The target is a histidine phosphatase family protein from Chloroflexota.

Target sequence: MKILFVRHAETDWNKANRFQGIIDIDISEHGQHQANLLSEYLYKQIPDINKIYTSPLKRTKHTAMLVAKKFNLNITPLDSLIEYSVGVFAGKNIDEMTTNDQYQDTYEDFMKENNWNLVPAAEKFDSRYQRAIKALQTIFNDSDKDSCILVVSHGGFMQTLISVLLGSKRVWGFQTNNTGIYEFSIEENNIQLSDEGEWIYKQDDYIALNPKKWSIIRFNDVAHLKERE

Starting nanobody, numbered sequentially along its chain: QVQLQESGGGLVQPGGSLRLSCAASGRIDSDGAVSWFRQAPGKEREFVATAALSVNFKFYADSVQGRFTVSRDNAKNTVYLQMNSLKPEDTAVYYCAIRSEDEKDDYGMYWGQGTQVTVSS

Here is the predicted structure of the unmutated complex.
């Protein structure tokens, strides 16, 4: 099977460098252009996409709908794919918390280590990790060897999703461009993701360790954004 | 611009229940979220619960998980906090809060006036 992850297209708050979290900002006019380029590129390069999951937020659903239209597919919203809450930082500038805010000290501490557990009303790291497990369990339980699945999600949460897919207990940080594409090939049948985040065979709970069957094909591929040069 | 008013607080025995209401005087941005916070005497204000307004996403502080539930009534422009199995440590002034829609105040938080909850035998 193949599984692809795509970050939603640009929003005005991406352009303004503001925290979004669970705030339901839709894609901008420029974001719609990015999503159309993505749709054309995916149809040309990966025409065998046959299922689309999306976060329930407007920016991810809208991006997913533009791809789904090109493929003549439906989209399946999945609540566990939502971006993590950024709590009291929603709407604030990411590089600069500029003013007389009662959370100024919290922001300064956050900026030292990016520790979301310090931020009131933000989703804690453990909650994000468990949601990522649940999302992948749902997706893989509905898949077979012929599945080619597109997952449209968010820059922050995709770091956790991809880390869990790779079997990592550590959440890896990596750059996620709007409409950036991540593609994985998984040539295993009869596997499941455990509640502890382990990829195991269903019959005997043996850990799936074969690197010839698990491949990274694309990682933040943005070639569709550069085709107009 | 949006004014928030909490209600439904009061005195209750341990193990009892209360339902708090957060009513808005203007339109609430359907793209946003409503959060509940509480502050006990001599303590810092702490997070209780958050609900997204456009989607079915909610999360809770560990101390209230499984006992408290957030809901809303879109027709009444109101968000509720159902508090079950109340404990003395739940005694606090409860506030609802919403993000400003105004870039001029850098999308700051608007707070209600608060409602007192007292859990005592």
């Amino acid at each position: 099977m193949k599984i692809l992850f795509v970050r939603h297209a640009e929003t005005d708050w991406n352009k303004a460098n503001r925290f979004q979290g669970i705030i339901d900002i839709d894609i901008s006019e420029h974001g719609q252009h990015q999503a159309n380029l993505l749709s054309e590129y995916l149809y040309k390069q990966i025409p065998d996409i046959n299922k689309i999951y999306t976060s329930p937020l407007k920016r991810t659903k809208h991006t997913a709908m533009l791809v789904a239209k090109k493929f003549n597919l439906n989209i399946t919203p999945l609540d566990s794919l939502i971006e993590y809450s950024v709590g009291v930082f929603a709407g604030k500038n990411i590089d600069e918390m500029t003013t007389n805010d009662q959370y100024q000290d919290t922001y300064e501490d956050f900026m030292k280590e990016n520790n979301w557990n310090l931020v009131p009303a933000a989703e804690k790291f453990d909650s994000r990790y468990q949601r990522a497990i649940k999302a992948l369990q749902t997706i893989f339980n509905d898949s077979d060897k012929d599945s080619c699945i597109l997952v449209v999600s968010h820059g922050g949460f995709m770091q956790t999703l991809i880390s869990v897919l790779l079997g990592s207990k550590r959440v890896w940080g990596f750059q996620t461009n709007n409409t950036g594409i991540y593609e994985f090939s998984i040539e295993e049948n009869n596997i499941q993701l455990s509640d502890e985040g382990e990829w195991i065979y269903k019959q005997d709970d043996y850990i799936a360790l074969n690197p010839k069957k698990w491949s990274i094909i694309r990682f933040n591929d943005v070639a569709h954004l550069k085709e107009r040069e | 611009q949006v004014q928030l008013q909490e209600s439904g607080g009061g005195l209750v025995q341990p193990g009892g229940s209360l339902r708090l209401s957060c009513a808005a005087s203007g339109r609430i941005d359907s793209d946003g979220a409503v959060s509940w916070f509480r502050q006990a005497p001599g303590k810092e204000r702490e997070f209780v619960a958050t609900a997204a307004l456009s989607v079915n996403f909610k999360f809770y502080a560990d101390s209230v998980q499984g006992r408290f539930t957030v809901s809303r009534d879109n027709a009444k422009n109101t968000v509720y906090l159902q508090m079950n199995s109340l404990k003395p440590e739940d005694t606090a002034v409860y506030y609802c809060a919403i993000r400003s829609e105004d870039e001029k105040d850098d999308y700051g938080m608007y707070w209600g006036q608060g409602t007192q909850v007292t859990v005592s035998s």

All structures and binding outcomes here are computational estimates, and none has been measured.

## Positions 33 and 54

Q: Does binding get worse or better with methionine in place of the binder's Ala33 and glutamate in place of its Ser54?

A: Worse, the prediction says. In the starting design, our first baseline, Ala33 in CDR1 rests against target Ile22, and Ser54 in CDR2 hydrogen-bonds to target Asp24. The candidate cannot be placed reliably. Glutamate may repel Asp24, or methionine may crowd Ile22.

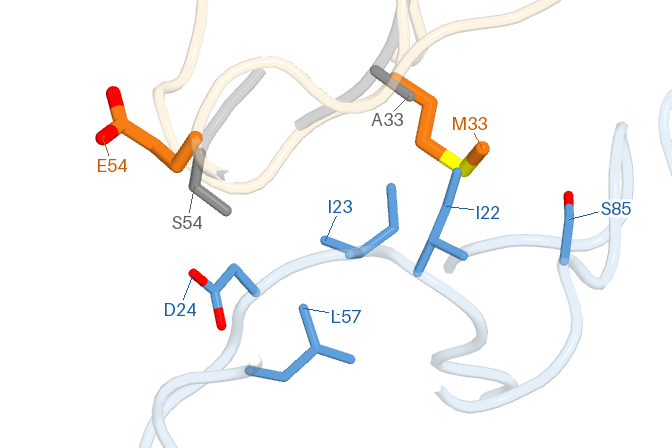
Methionine at 33 and glutamate at 54 are overlaid on the baseline pose near target Ile22 and Asp24, with old side chains gray, new ones orange and target residues blue. Here and below, any dashes link polar atoms that lie close in one sampled model; the text counts only contacts that most of the models share.

## Position 107

Q: How would phenylalanine in place of Tyr107 change the binder's engagement with the target?

A: It weakens predicted engagement. This CDR3 tyrosine lies against target Trp13, Arg18 and Gly91. Phenylalanine keeps the ring but drops the hydroxyl, and its pose is uncertain. A polar group on the ring may help, although the tyrosine shows no hydrogen bond.

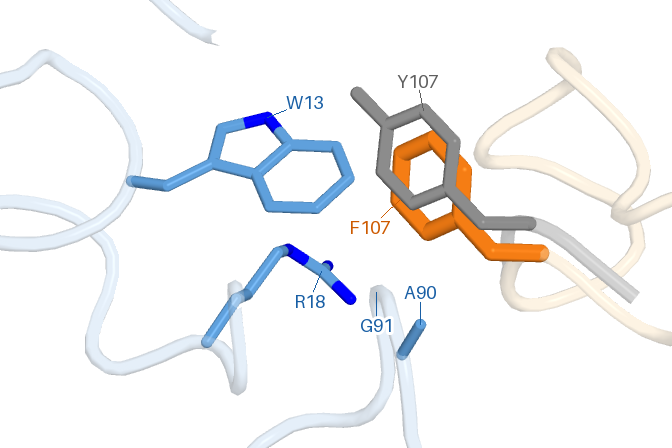
Phenylalanine at 107 is shown with target Trp13, Arg18 and Gly91.

## Positions 56 and 108

Q: Is a binder with tyrosine in place of Asn56 and glutamine in place of Gly108 worth pursuing?

A: No, it is predicted to bind far worse. Asn56 in CDR2 only grazes target Asp79, as Gly108 in CDR3 does target Lys92. No dependable pose emerges, and such faint contacts do not explain the loss.

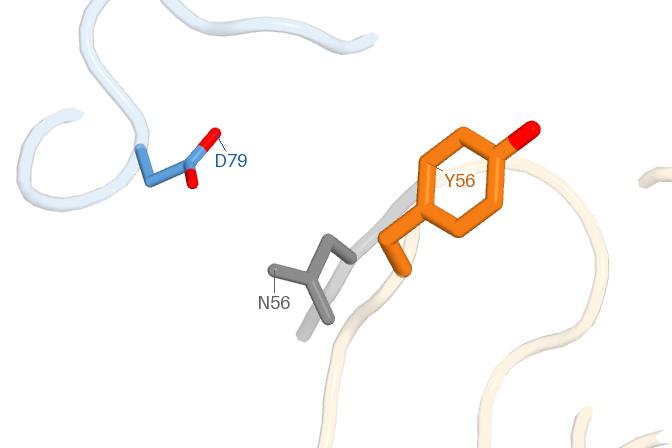
Tyrosine at 56 is overlaid on the baseline pose near target Asp79.

## Positions 57 and 107

Q: Is binding worse or better with proline in place of the binder's Phe57 and arginine in place of its Tyr107?

A: Far worse, as modelled, with no trustworthy pose. Phe57 in CDR2 sits against target Ile22, Ile82 and Arg131, and Tyr107 against target Trp13 and Arg18. Losing both aromatic rings probably costs packing, but neither mutation can be blamed alone.

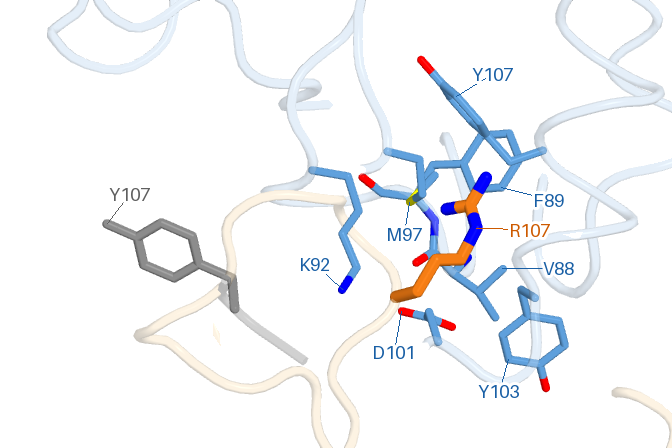
Arginine at 107 is overlaid on the baseline pose with target Val88, Phe89 and Lys92.

## Position 35

Q: What would arginine in place of the binder's Ser35 do to engagement?

A: It greatly weakens computed engagement. Ser35 in CDR1 just reaches target Ala121. The candidate has no reliable placement, perhaps because a long side chain cannot fit where serine does.

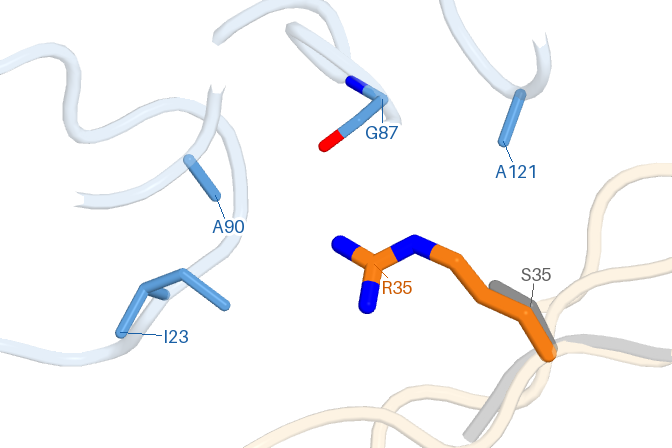
Arginine at 35 is overlaid on the baseline pose with target Ile23, Ala90 and Ala121.

## Leucine at position 54

Q: Is leucine in place of the binder's Ser54 worth pursuing?

A: No, expected binding is much worse, and the pose is unresolved. Serine offers a small hydroxyl to target Asp24. Leucine cannot make that hydrogen bond and would presumably put nonpolar bulk beside a charged group.

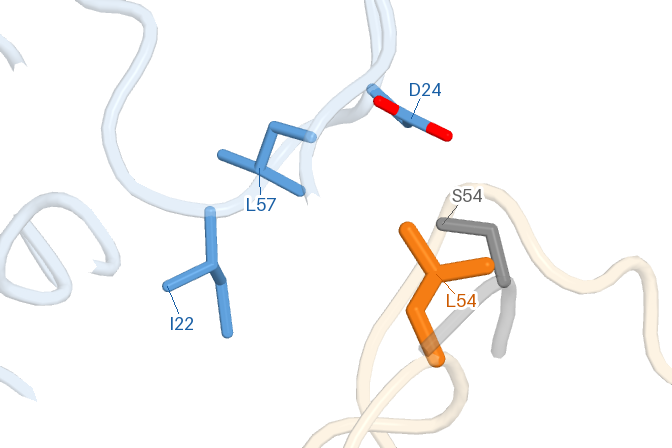
Leucine at 54 is shown with target Ile22, Asp24 and Leu57.

## Arginine at position 54

Q: Does binding get worse or better with arginine in place of the binder's Ser54?

A: Far worse, by prediction. Arginine could in principle pair with target Asp24, serine's partner, but no convincing pose appears. Size seems to matter more here than opposite charge.

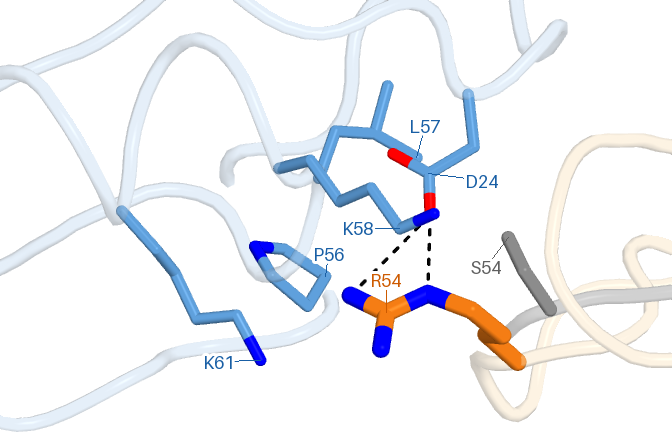
Arginine at 54 is shown with target Asp24, Lys58 and Lys61.

## Positions 32 and 107

Q: How would alanine in place of Gly32 and arginine in place of Tyr107 change the binder's engagement?

A: They sharply weaken modelled engagement. Gly32 in CDR1 brushes target Ile23, and Tyr107 lies against target Arg18, which could repel another arginine. Alanine might also strain the loop. With two mutations and an uncertain pose, the cause stays open.

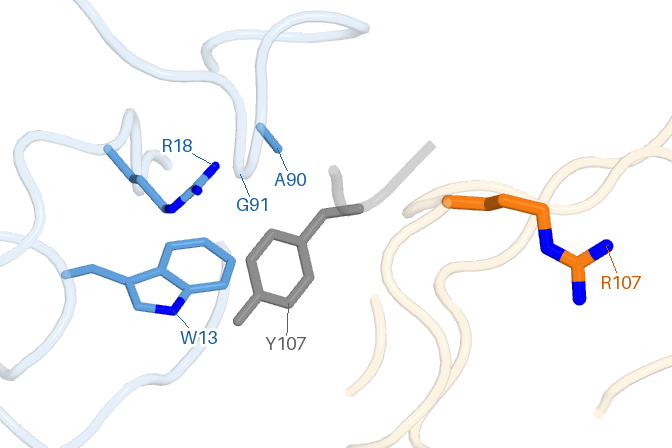
Arginine at 107 is overlaid on the baseline pose near target Trp13 and Arg18.

## Tryptophan at position 107

Q: Is tryptophan in place of the binder's Tyr107 worth pursuing?

A: Yes, it is predicted to bind far better and becomes the baseline. The pose shifts, and the ring leaves target Trp13, Arg18 and Gly91 for Val88 and Pro120. The broader indole probably buries more nonpolar surface. The gain comes even though binder Asp106 loses its salt bridge to target Arg18 and binder Glu103 approaches the like-charged target Glu96.

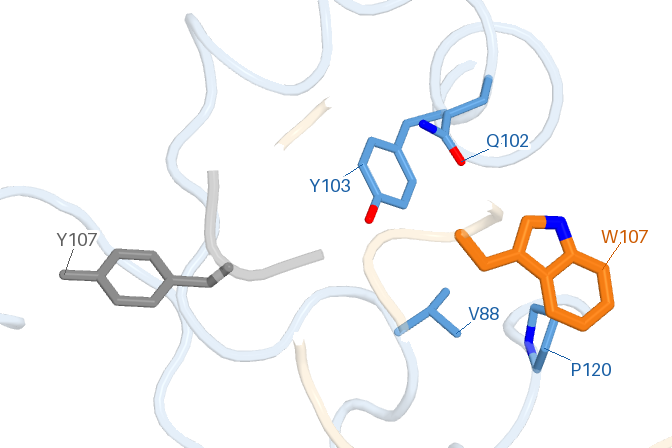
Tryptophan at 107 is shown with target Val88 and Pro120, with the old binder overlaid on the new pose.

## Glutamine at position 35

Q: Is binding worse or better with glutamine in place of the binder's Ser35?

A: Much worse, as computed. Serine's light touch on target Ala121 gives way to an unresolved pose. Neutral glutamine and charged arginine both fare badly, which suggests a shortage of room.

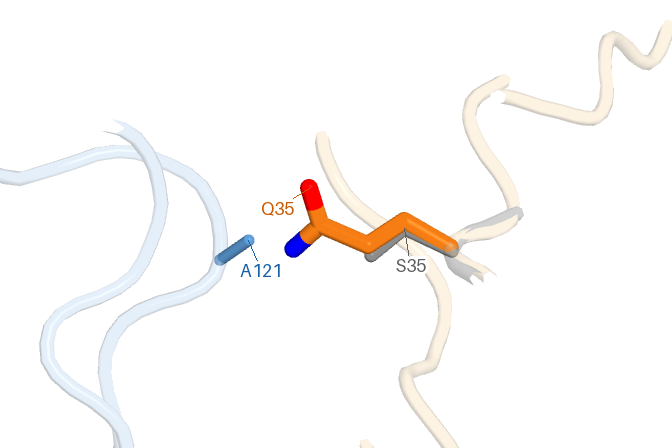
Glutamine at 35 is overlaid on the baseline pose near target Ala121.

## Position 104

Q: How would histidine in place of the binder's Lys104 affect engagement?

A: Predicted engagement drops steeply. Lys104 in CDR3 only skims target Gln102, and the candidate cannot be positioned with confidence. Histidine is shorter and mostly uncharged, but the contacts do not account for so large an effect.

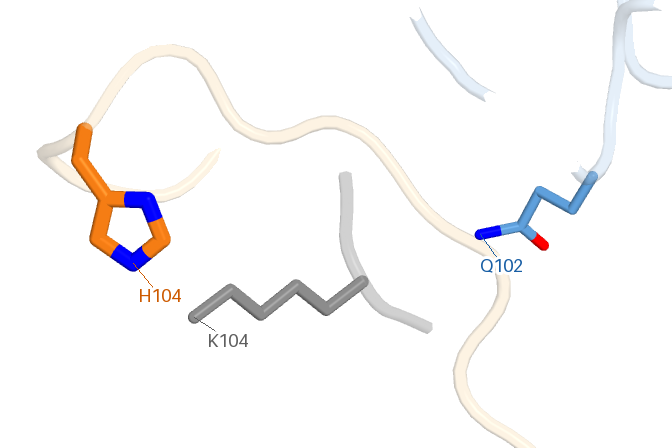
Histidine at 104 is overlaid on the baseline pose near target Gln102.

## Glutamine at position 54

Q: Is a binder with glutamine in place of Ser54 worth taking further?

A: No, it is expected to bind worse. Glutamine still rests against target Asp24, but the hydrogen bond is gone. That loss appears to outweigh any relief from binder Asp31 no longer holding its negative charge close to Asp24.

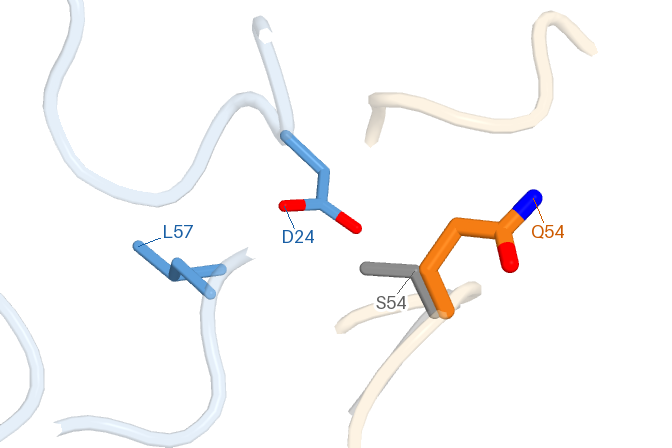
Glutamine at 54 is shown with target Asp24 and Leu57.

## Positions 31 and 107

Q: Does binding get worse or better with glutamine in place of the binder's Asp31 and isoleucine in place of its Trp107?

A: Worse, according to the prediction. In CDR1, Gln31 keeps the backbone hydrogen bond to target Asp24 and removes the charge conflict there, but forfeits the salt bridge to target Lys58. Ile107 trades target Val88 and Pro120 for Trp13, Gly91 and a backbone hydrogen bond to Lys92. The lost salt bridge, the lost ring or both could be responsible.

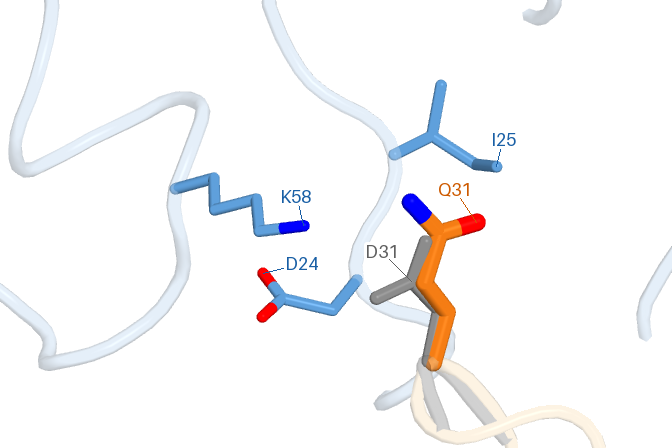
Glutamine at 31 is shown with target Asp24, Ile25 and Lys58.

## Position 57

Q: How would tyrosine in place of Phe57 change the binder's engagement?

A: It strengthens modelled engagement and joins Trp107 in the baseline. The ring keeps target Ile22 and Ile82 while leaving Arg131, and the residue now hydrogen-bonds to target Glu123 and the backbone of Ser85. The added hydroxyl seems to suit the polar rim of this hydrophobic patch. Nearby, binder Val55 gains contact with target Ile82, and binder Asn56 with target Asp79.

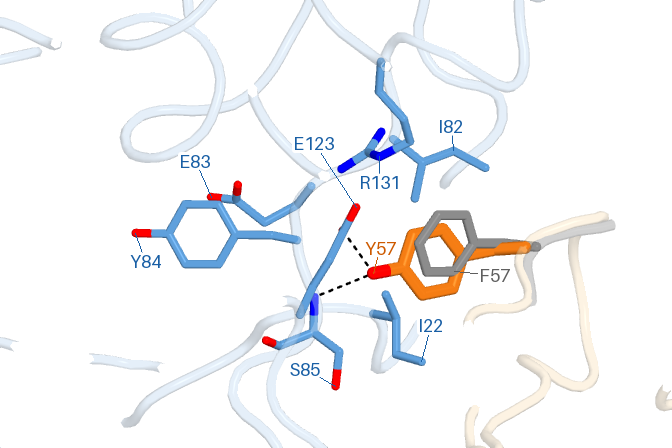
Tyrosine at 57 is shown with target Ile22, Ile82, Ser85 and Glu123.

## Position 50

Q: Is asparagine in place of the binder's Thr50 worth pursuing?

A: Not for binding, which is predicted to stay about the same, so the baseline keeps threonine. This CDR2 residue scarcely meets target Ile22 and Ala121, whereas asparagine hydrogen-bonds to target Ser85 and the Ala121 backbone. Those bonds may only repay the cost of stripping water from the amide.

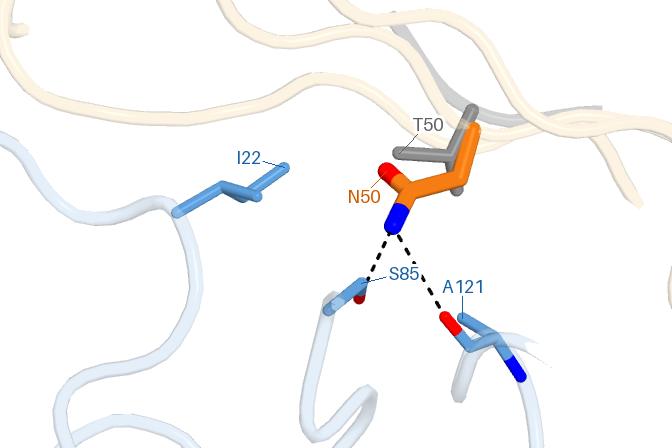
Asparagine at 50 is shown with target Ile22, Ser85 and Ala121.

## Positions 99 and 103

Q: Is binding worse or better with valine in place of the binder's Arg99 and aspartate in place of its Glu103?

A: Better, as computed, and both CDR3 mutations enter the baseline. Arg99 lies against target Trp13 and Ala90, while valine meets Ile23 and Ala90. Glu103 grazes target Gln102 and Tyr103, and aspartate makes no lasting contact. Binder Trp107 moves from target Val88 and Pro120 onto Trp13 and Ile23. A compact valine may make room for the indole on this nonpolar surface, though neither mutation is tested alone.

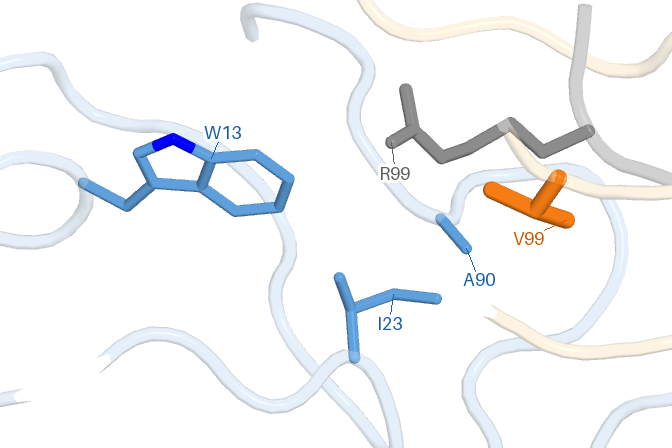
Valine at 99 is shown with target Trp13, Ile23 and Ala90.

## Position 56

Q: What would lysine in place of the binder's Asn56 do to engagement?

A: It greatly weakens predicted engagement. Asn56 now nestles against target Asp79 and hydrogen-bonds to it. Lysine hardly contacts that aspartate despite its opposite charge, and binder Val55 loses target Ile82. The short amide probably fits a spacing that longer side chains cannot.

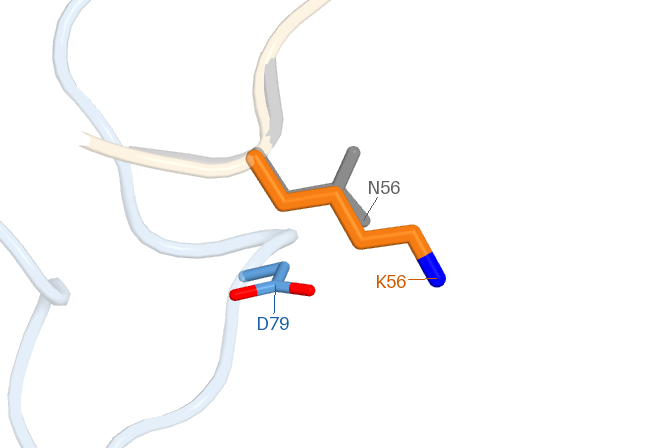
Lysine at 56 is shown with target Asp79.

## What the predictions favor

The best design has tyrosine in place of Phe57, valine in place of Arg99, aspartate in place of Glu103 and tryptophan in place of Tyr107. It is predicted to bind far better than the start, with a confidently modelled interface.

Final sequence: QVQLQESGGGLVQPGGSLRLSCAASGRIDSDGAVSWFRQAPGKEREFVATAALSVNYKFYADSVQGRFTVSRDNAKNTVYLQMNSLKPEDTAVYYCAIVSEDDKDDWGMYWGQGTQVTVSS

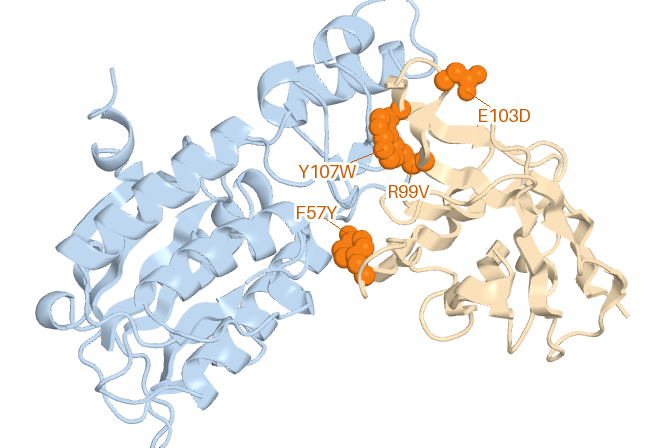
The final complex is shown with the target pale blue, the binder pale orange and the mutated side chains as orange spheres.

The predictions favor a binder that covers the target's nonpolar patches with aromatic rings. Tryptophan at 107 gives the largest gain and ends up against target Trp13, Ile23 and Ile25, with binder Val99 sharing Ile23. Tyrosine at 57 covers target Ile22 and Ile82 while hydrogen-bonding to Ser85 and Glu123.

Facing the target's Asp24 and Asp79, the predictions favor short, neutral hydrogen-bonding side chains, the binder's Ser54 and Asn56. The best design also retains salt bridges from binder Asp31 and Asp62 to target Lys58 and Lys124, and its Phe37, Phe47 and Phe59 lie along target residues 120 to 124, although none of these is tested individually.

The predictions argue against longer side chains at binder positions 35, 54 and 56, even when the charge looks complementary. They also disfavor histidine at 104, phenylalanine at 107 and every tested combination that removes the aromatic ring at 57 or 107. A residue that makes little contact is not necessarily free to change, and extra hydrogen bonds do not always improve predicted binding.